User: The target is a helix-turn-helix transcriptional regulator from Sutcliffiella, possibly just one domain of it, and the binder is a 94-residue minibinder.

Target: MPIKGFTCNLRLMFAEEKMKSPNFTQGKFAKRIGLSTTALSALVTERSLPSFEVAYSIAKELNRPIERIWVKFDDRVEVKESDRV

Starting design: MKSTITTIFEKLINAFNALGSDKGVKAVQRWKESFKENGTATDFDANDLAAKAVKALKKLGDDEAEEIRKKLNEFFWELFGEIQKARRKAKKKK

Predicted starting complex, target first:
């Protein structure tokens, strides 16, 4: 269930990073950007949306545009679909 | 009724102006004009917005920066989301 209508592609991007570099771990990534592993896990599992500073740091470290990491859906869809049942 | 995205542009311009960030003001003004011309703000860059906001906040003490930072964060995610939706809508028209 996306926060403010954003989905997060970090799970896929971290899988790609691990394939390129077997020494990559999400925990090492969190430490590199100064984020707790708990905070980064919340971003990856879409339980939290980062501050713009954290989003900028993540995008720089991955060398990926912010808009490829956080993707916006229609606001009405997130409310209506979660409430359908 | 007024466009929500136009209001977000103005809020960001006001925030950067309050921070004394001429580069931030000019960038957001340019994106606002681009949006008015093409509906998508083709030259908008979320990384650039974030970078300019980070730089502008370094000028302030921690207490002042925290209040403005919270507002910038709200405006960042609002504008970023609205531009993505506008760009997606424009692609569907093709």
């Amino acid at each position: 269930m996306p926060i403010k209508g954003f989905t997060c592609n970090l799970r896929l991007m971290f899988a790609e990073e691990k394939m390129k570099s077997p020494n990559f771990t999400q925990g090492k990534f969190a430490k590199r950007i100064g984020l707790s592993t708990t905070a980064l896990s919340a971003l990856v599992t879409e339980r939290s949306l980062p501050s713009f500073e954290v989003a900028y740091s993540i995008a720089k470290e991955l060398n990926r545009p912010i808009e490829r990491i956080w993707v916006k859906f229609d606001d009405r869809v997130e409310v209506k679909e979660s409430d359908r049942v | 009724m007024k466009s929500t995205i136009t209001t977000i542009f103005e809020k960001l311009i006001n925030a950067f102006n309050a921070l004394g960030s001429d580069k931030g003001v000019k960038a957001v003004q340019r994106w606002k004009e681009s949006f008015k011309e093409n509906g998508t703000a083709t030259d908008f860059d979320a990384n650039d917005l974030a970078a300019k906001a980070v730089k502008a906040l370094k000028k302030l003490g921690d207490d002042e920066a925290e209040e403005i930072r919270k507002k910038l964060n709200e405006f960042f995610w609002e504008l970023f989301g609205e531009i993505q939706k506008a760009r997606r809508k424009a692609k569907k028209k093709k």

How does the design sit on the target?

Reply: All structures and outcomes here are computed predictions, untested by experiment. The binder uses its third and fourth helices. Its Ala53, Val54, Leu57, Leu72 and Phe76 gather around target Phe52, while its Trp77 lies among target Phe6, Leu49, Pro50, Ala55 and Trp70. Binder Arg69 forms a salt bridge with target Glu53, and binder Asn47, Asn73, Trp77, Gln84 and Arg88 hydrogen-bond to the target's backbone.

User: Taking that as the parent sequence, does Q84S with R88E make a stronger binder or a weaker one?

Reply: Neither; it is predicted to bind about equally, so the parent stays. Gln84 and Arg88, in helix 4, both hydrogen-bond to the backbone of target Lys72, and Gln84 also to that of Trp70. The shorter Ser84 only rests against Lys72, and Glu88 makes no lasting contact. The contacts don't explain why these losses are tolerated.

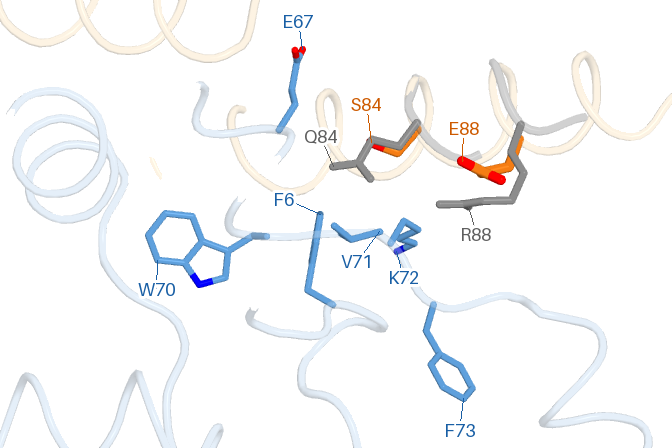
Q84S and R88E near target Trp70, Val71 and Lys72, with old side chains gray, new ones orange and target residues blue. These views use one predicted model apiece and draw its polar contacts as dashes; the text goes by what most predictions agree on, which may be fewer bonds.

User: Do A51K and F80L strengthen or weaken the complex?

Reply: They strengthen it in the prediction, and this becomes the parent sequence. In helix 3, Lys51 lies against target Tyr56, as alanine does. In helix 4, Leu80 keeps phenylalanine's contacts with target Phe6 and Glu67 but gives up Ile66, while binder Asn47 gains target Pro65. A smaller hydrophobic side chain may fit better at 80, though neither mutation is tested alone.

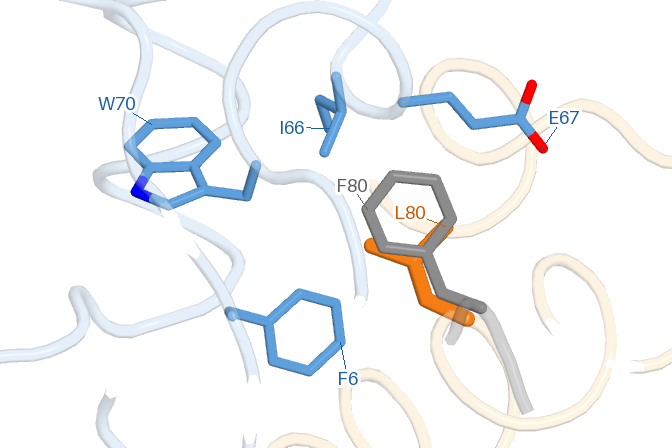
F80L beside target Phe6, Ile66 and Glu67.

User: Do A15L and V54I improve recognition of the target?

Reply: No; predicted recognition is essentially unaffected, and neither is kept. Position 15, in helix 1, is off the interface with either residue. In helix 3, Ile54 retains valine's contacts with target Phe52 and Glu53 and also reaches Tyr56. There seems to be room for the extra carbon, but little reward.

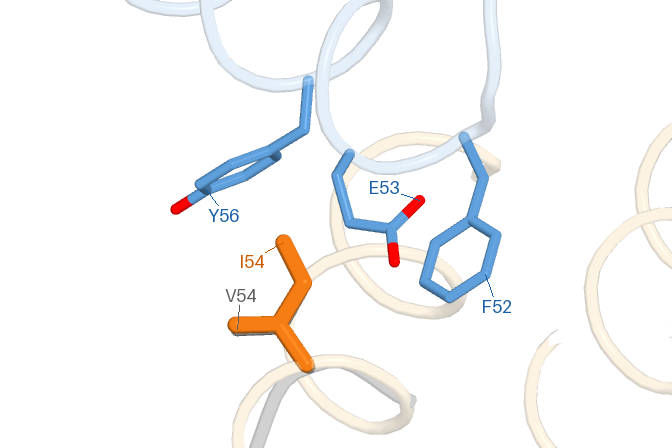
V54I beside target Phe52, Glu53 and Tyr56.

User: Is the variant with K2S and K51E a stronger or a weaker binder than the parent?

Reply: Neither; the two are modelled as roughly equivalent, and the parent stands. Position 2, in the opening loop, has no stable target contact before or after. Glu51 leans on target Tyr56 just as Lys51 does, suggesting that this contact cares little about charge.

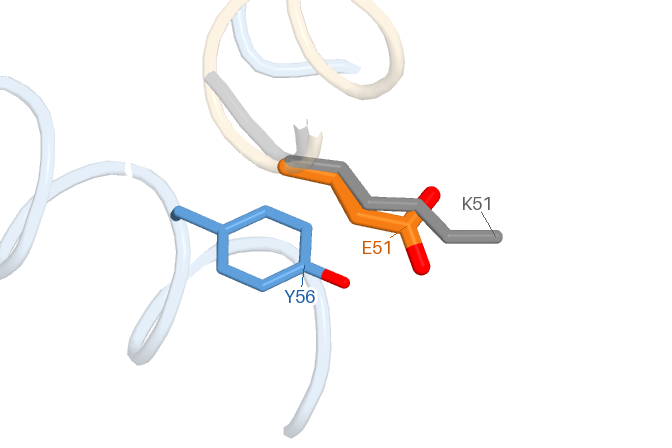
K51E next to target Tyr56.

User: Do N73Q and Q84L tighten or loosen the complex?

Reply: They are predicted to loosen it, so both are dropped. In helix 4, Gln73 keeps asparagine's hydrogen bond to the backbone of target Phe52 and adds one to Pro50, but no longer nestles against Phe52. Leu84 still meets target Val71 and Lys72, yet its hydrocarbon side chain cannot make glutamine's hydrogen bonds. Either loss could be responsible.

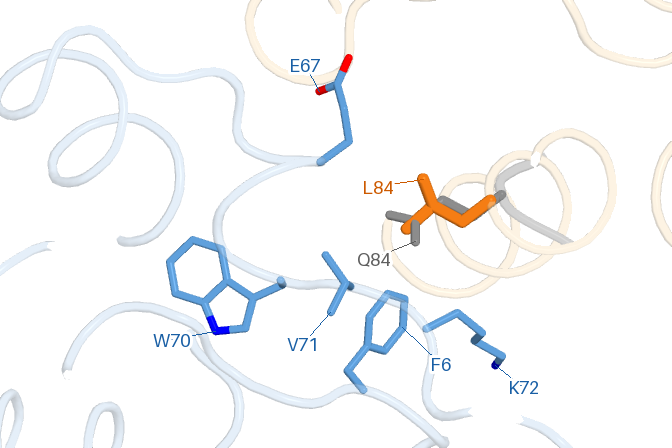
Q84L near target Trp70, Val71 and Lys72.

User: Does the next step, L72K with L80V, improve recognition?

Reply: No, computed recognition worsens, and the parent remains. Lys72 in the binder's helix 4 still touches target Phe52, but brings a charge to a greasy cluster. Val80 keeps target Phe6 and loses Glu67, while binder Trp77 gains target Ile66. Valine may be too short, and it also suits helices less well than leucine, but the two mutations' effects can't be separated.

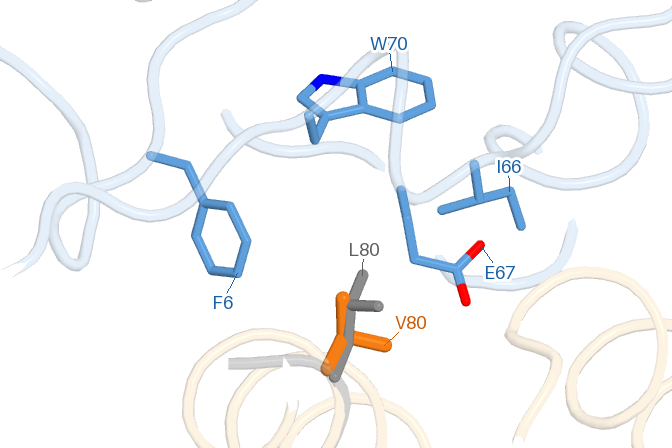
L80V near target Phe6, Ile66 and Glu67.

User: Stronger or weaker with K51E and K92R?

Reply: Neither; expected binding is about the same, and the pair is left behind. Glu51 again preserves the contact with target Tyr56. Late in helix 4, Arg92 forms a salt bridge with target Asp74, where lysine has no regular partner. Such a peripheral charge pair may add little because water competes for both groups.

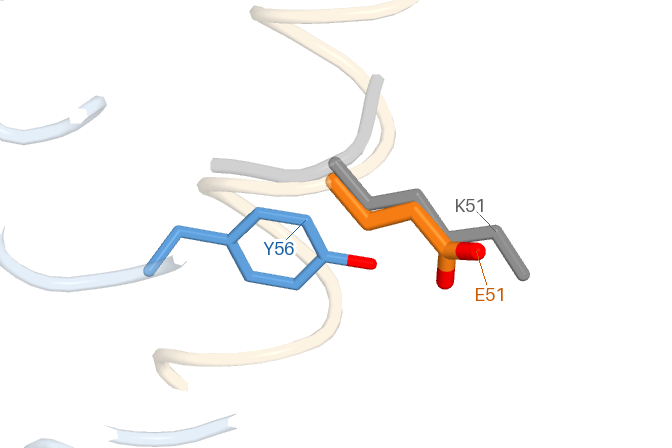
K51E alongside target Tyr56.

User: Do L12F and K94Q strengthen the complex or weaken it?

Reply: They are predicted to strengthen it, and both join the parent sequence. Position 12 is in helix 1 and position 94 is the binder's C-terminus; neither holds a target contact before or after. An effect on the binder's own fold is conceivable, but the contacts offer no explanation.

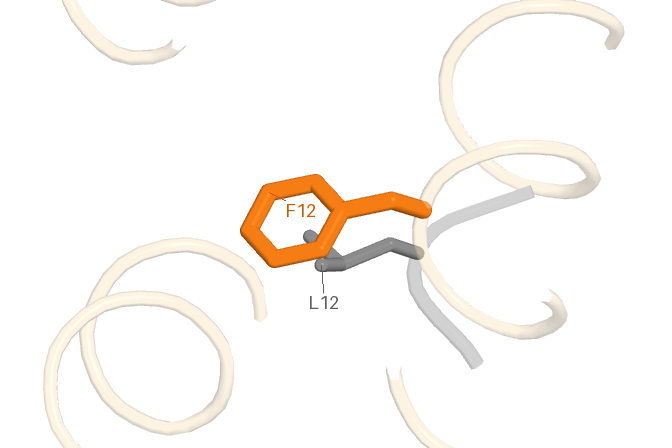
L12F, with no target residue close enough to be drawn.

User: Is the target recognized better with R69V and L80Y?

Reply: No, predicted recognition is far worse, and the parent is retained. In helix 4, Val69 touches target Phe52 but forfeits arginine's salt bridge with Glu53. Tyr80 keeps leucine's partners and hydrogen-bonds to the backbone of target Trp70, while binder Gln84 loses both its own bond there and its contact with target Val71. The missing charge pair and the bulky ring's apparent displacement of Gln84 are both plausible costs.

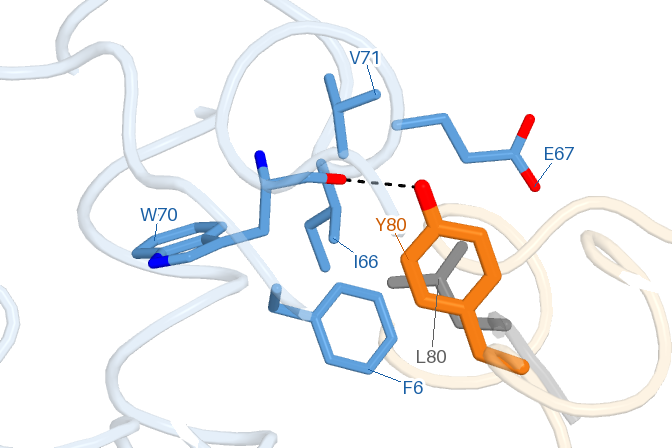
L80Y among target Phe6, Glu67, Trp70 and Val71.

User: Which describes the variant with L80F and K85L, a stronger binder or a weaker one?

Reply: A much weaker one by prediction, so it is set aside. Phe80 regains target Ile66, and Leu85, further along helix 4, adds target Asp74 to lysine's contact with Lys72. However, binder Arg88 loses touch with Asp74, and binder Asn47 loses a hydrogen bond to the backbone of target Arg64. The ring may shift the binder, and leucine is a poor chemical match for charged neighbours.

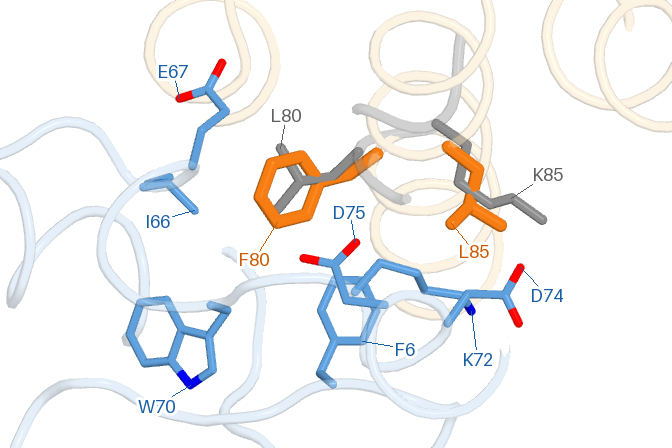
L80F and K85L near target Phe6, Ile66, Lys72 and Asp74.

User: Do N73I and F76G reinforce or weaken the complex?

Reply: They weaken the modelled complex greatly and are not kept. Ile73 stays against target Ser51 and Phe52 but cannot form asparagine's hydrogen bond to the backbone. Phe76 spans target Phe52 and Ile66, whereas Gly76 only grazes Phe52, and binder Leu57 loses that ring too. Glycine probably leaves a cavity and may loosen helix 4, on top of the lost bond.

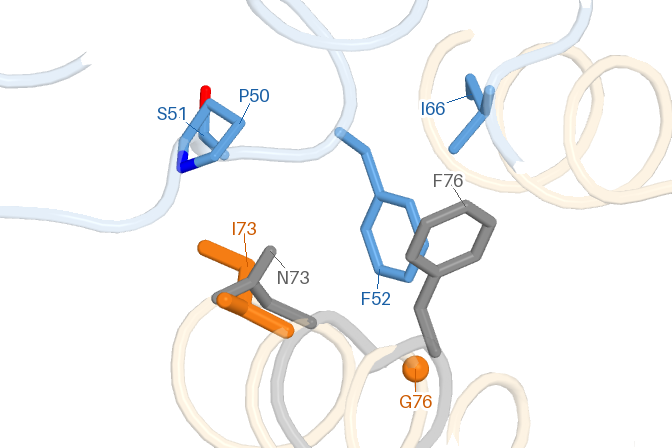
N73I and F76G near target Ser51, Phe52 and Ile66.

User: Do L57F and R88E give better recognition?

Reply: No, recognition is predicted to decline, so the parent holds. In helix 3, Phe57 touches target Phe52 as leucine does, but binder Leu72 loses that contact, perhaps through crowding. Glu88 gives up arginine's hydrogen bond to the backbone of target Lys72 and its contact with Asp74, which would repel it. R88E is tolerated alongside Q84S in the starting design, so its share of the cost is uncertain.

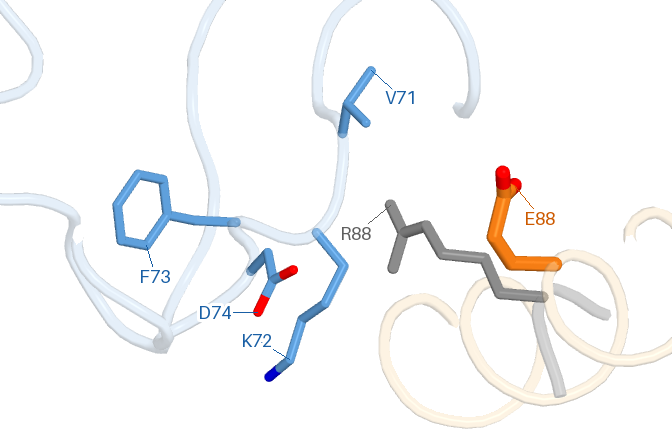
R88E near target Lys72 and Asp74.

User: Would L80F with Q84D bind more strongly or more weakly?

Reply: Far more weakly, the predictions say, and neither is adopted. Phe80 trades target Glu67 for Ile66, and binder Asn47 again loses its bond to target Arg64. Asp84 touches only target Lys72; it is shorter than glutamine and cannot donate hydrogen bonds to backbone carbonyls. Both returns to Phe80 fare poorly, though each has a second mutation.

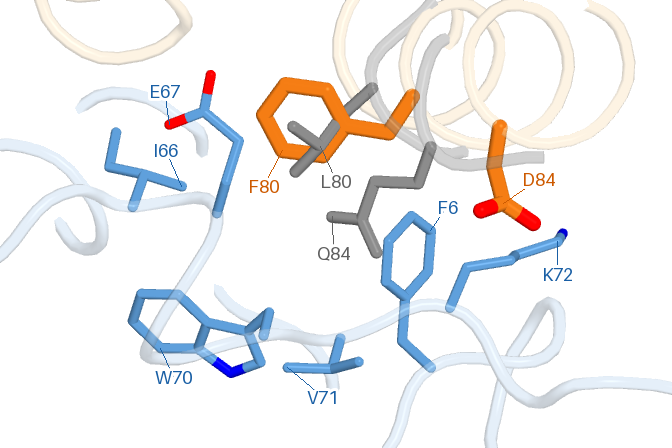
L80F and Q84D near target Phe6, Ile66, Trp70 and Lys72.

User: Do Q84E and K89E strengthen or weaken the complex?

Reply: They weaken the computed complex, and the parent is unchanged. Glu84 has glutamine's shape without its amide donor, and loses the hydrogen bonds to target Trp70 and Lys72 along with the Val71 contact. Binder Leu80 and Lys85 also shed contacts. Position 89, in helix 4, engages no target residue either way, making Q84E the likelier cause.

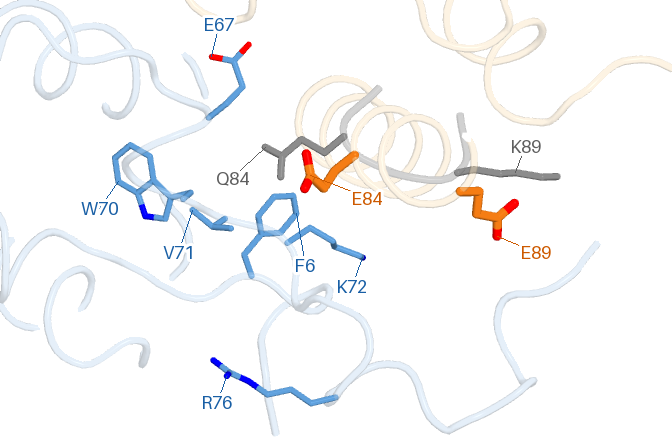
Q84E and K89E with target Trp70, Val71, Lys72 and Arg76.

User: Does recognition improve with N73Y and Q84W?

Reply: No, it worsens in the prediction, and both are discarded. Tyr73 leaves target Phe52 for Lys4 and Pro50, hydrogen-bonding to the backbone of Leu49, and binder Glu74 gains a salt bridge with target Lys4. Trp84 keeps only its contact with target Lys72, whose backbone also loses the bond from binder Arg88. The large rings seem to rearrange the interface without replacing what they disturb.

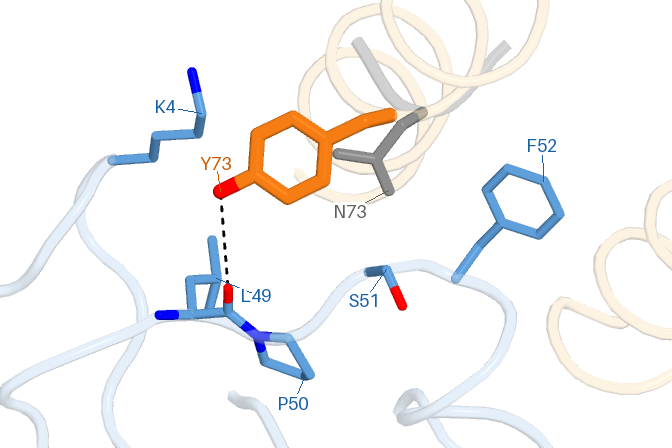
N73Y near target Lys4, Leu49, Pro50 and Phe52.

User: Do L57P and F76L make a stronger binder or a weaker one?

Reply: A weaker one is predicted, so the parent carries on. Pro57 loses leucine's contact with target Phe52, and proline tends to disrupt helices. Leu76 keeps target Phe52 but, unlike phenylalanine, misses Ile66, and binder Trp77 loses target Ala55. Both mutations plausibly thin the hydrophobic cluster.

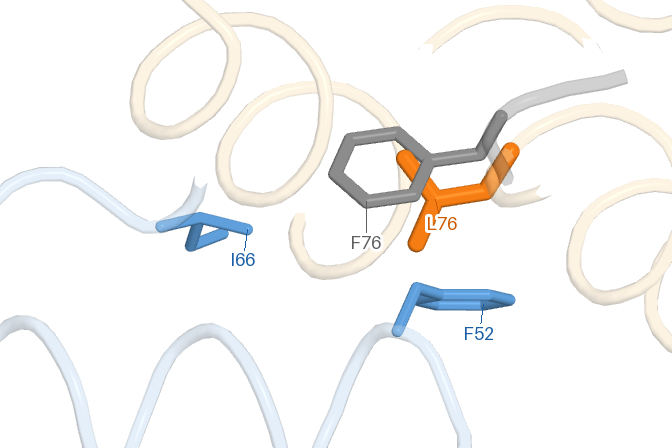
F76L beside target Phe52 and Ile66.

User: Is the complex strengthened or weakened by F44H and Q84Y?

Reply: It is predicted to be much weakened, and neither is kept. Loop position 44 only brushes target Glu67 with either residue. Tyr84 still touches target Val71 and Lys72, but hydrogen-bonds to the backbone of Glu67 instead of Trp70 and Lys72. Binder Lys85 and Arg88 lose their holds on target Lys72, although binder Asp43 gains a salt bridge with target Arg68. Tyrosine may be too bulky here, and losing Phe44 could also affect the binder's fold.

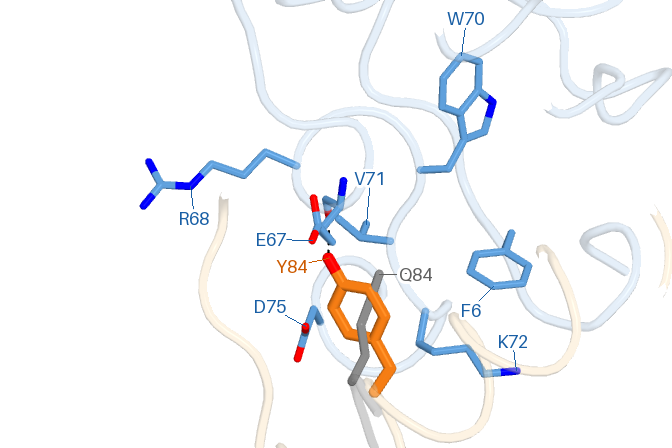
Q84Y near target Glu67, Trp70, Val71 and Lys72.

User: Which design comes out best overall?

Reply: The one carrying L12F, A51K, F80L and K94Q. It is predicted to bind better than the start, with a confidently modelled interface.

Final design: MKSTITTIFEKFINAFNALGSDKGVKAVQRWKESFKENGTATDFDANDLAKKAVKALKKLGDDEAEEIRKKLNEFFWELLGEIQKARRKAKKKQ

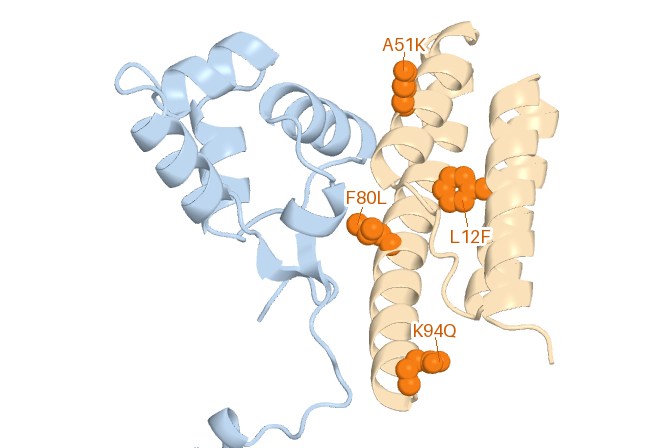
The whole final complex, with the target pale blue, the binder pale orange and side chains that differ from the start as orange spheres.

User: What does this target want from a binder?

Reply: The predictions favor hydrophobic cover for target Phe52 from binder Val54, Leu57, Leu72 and Phe76, with the ring at 76 also reaching target Ile66. Next to it they favor a medium-sized leucine at 80, against target Phe6. Binder Trp77 and Asn47 are well connected throughout, but never varied.

Around that core, they favor amides that bond to the target's backbone, Asn73 and Gln84, and a positive Arg69 facing target Glu53. Once Leu80 is present, every variant replacing Gln84 fares worse, although serine is tolerated in the starting design. Position 51 accepts either charge, and 54 accepts isoleucine.

The predictions disfavor aromatic rings at 80 and 84, valine at 80, and a charge, proline or glycine in the cluster around target Phe52. Since every step pairs two mutations, these preferences are inferences rather than isolated effects.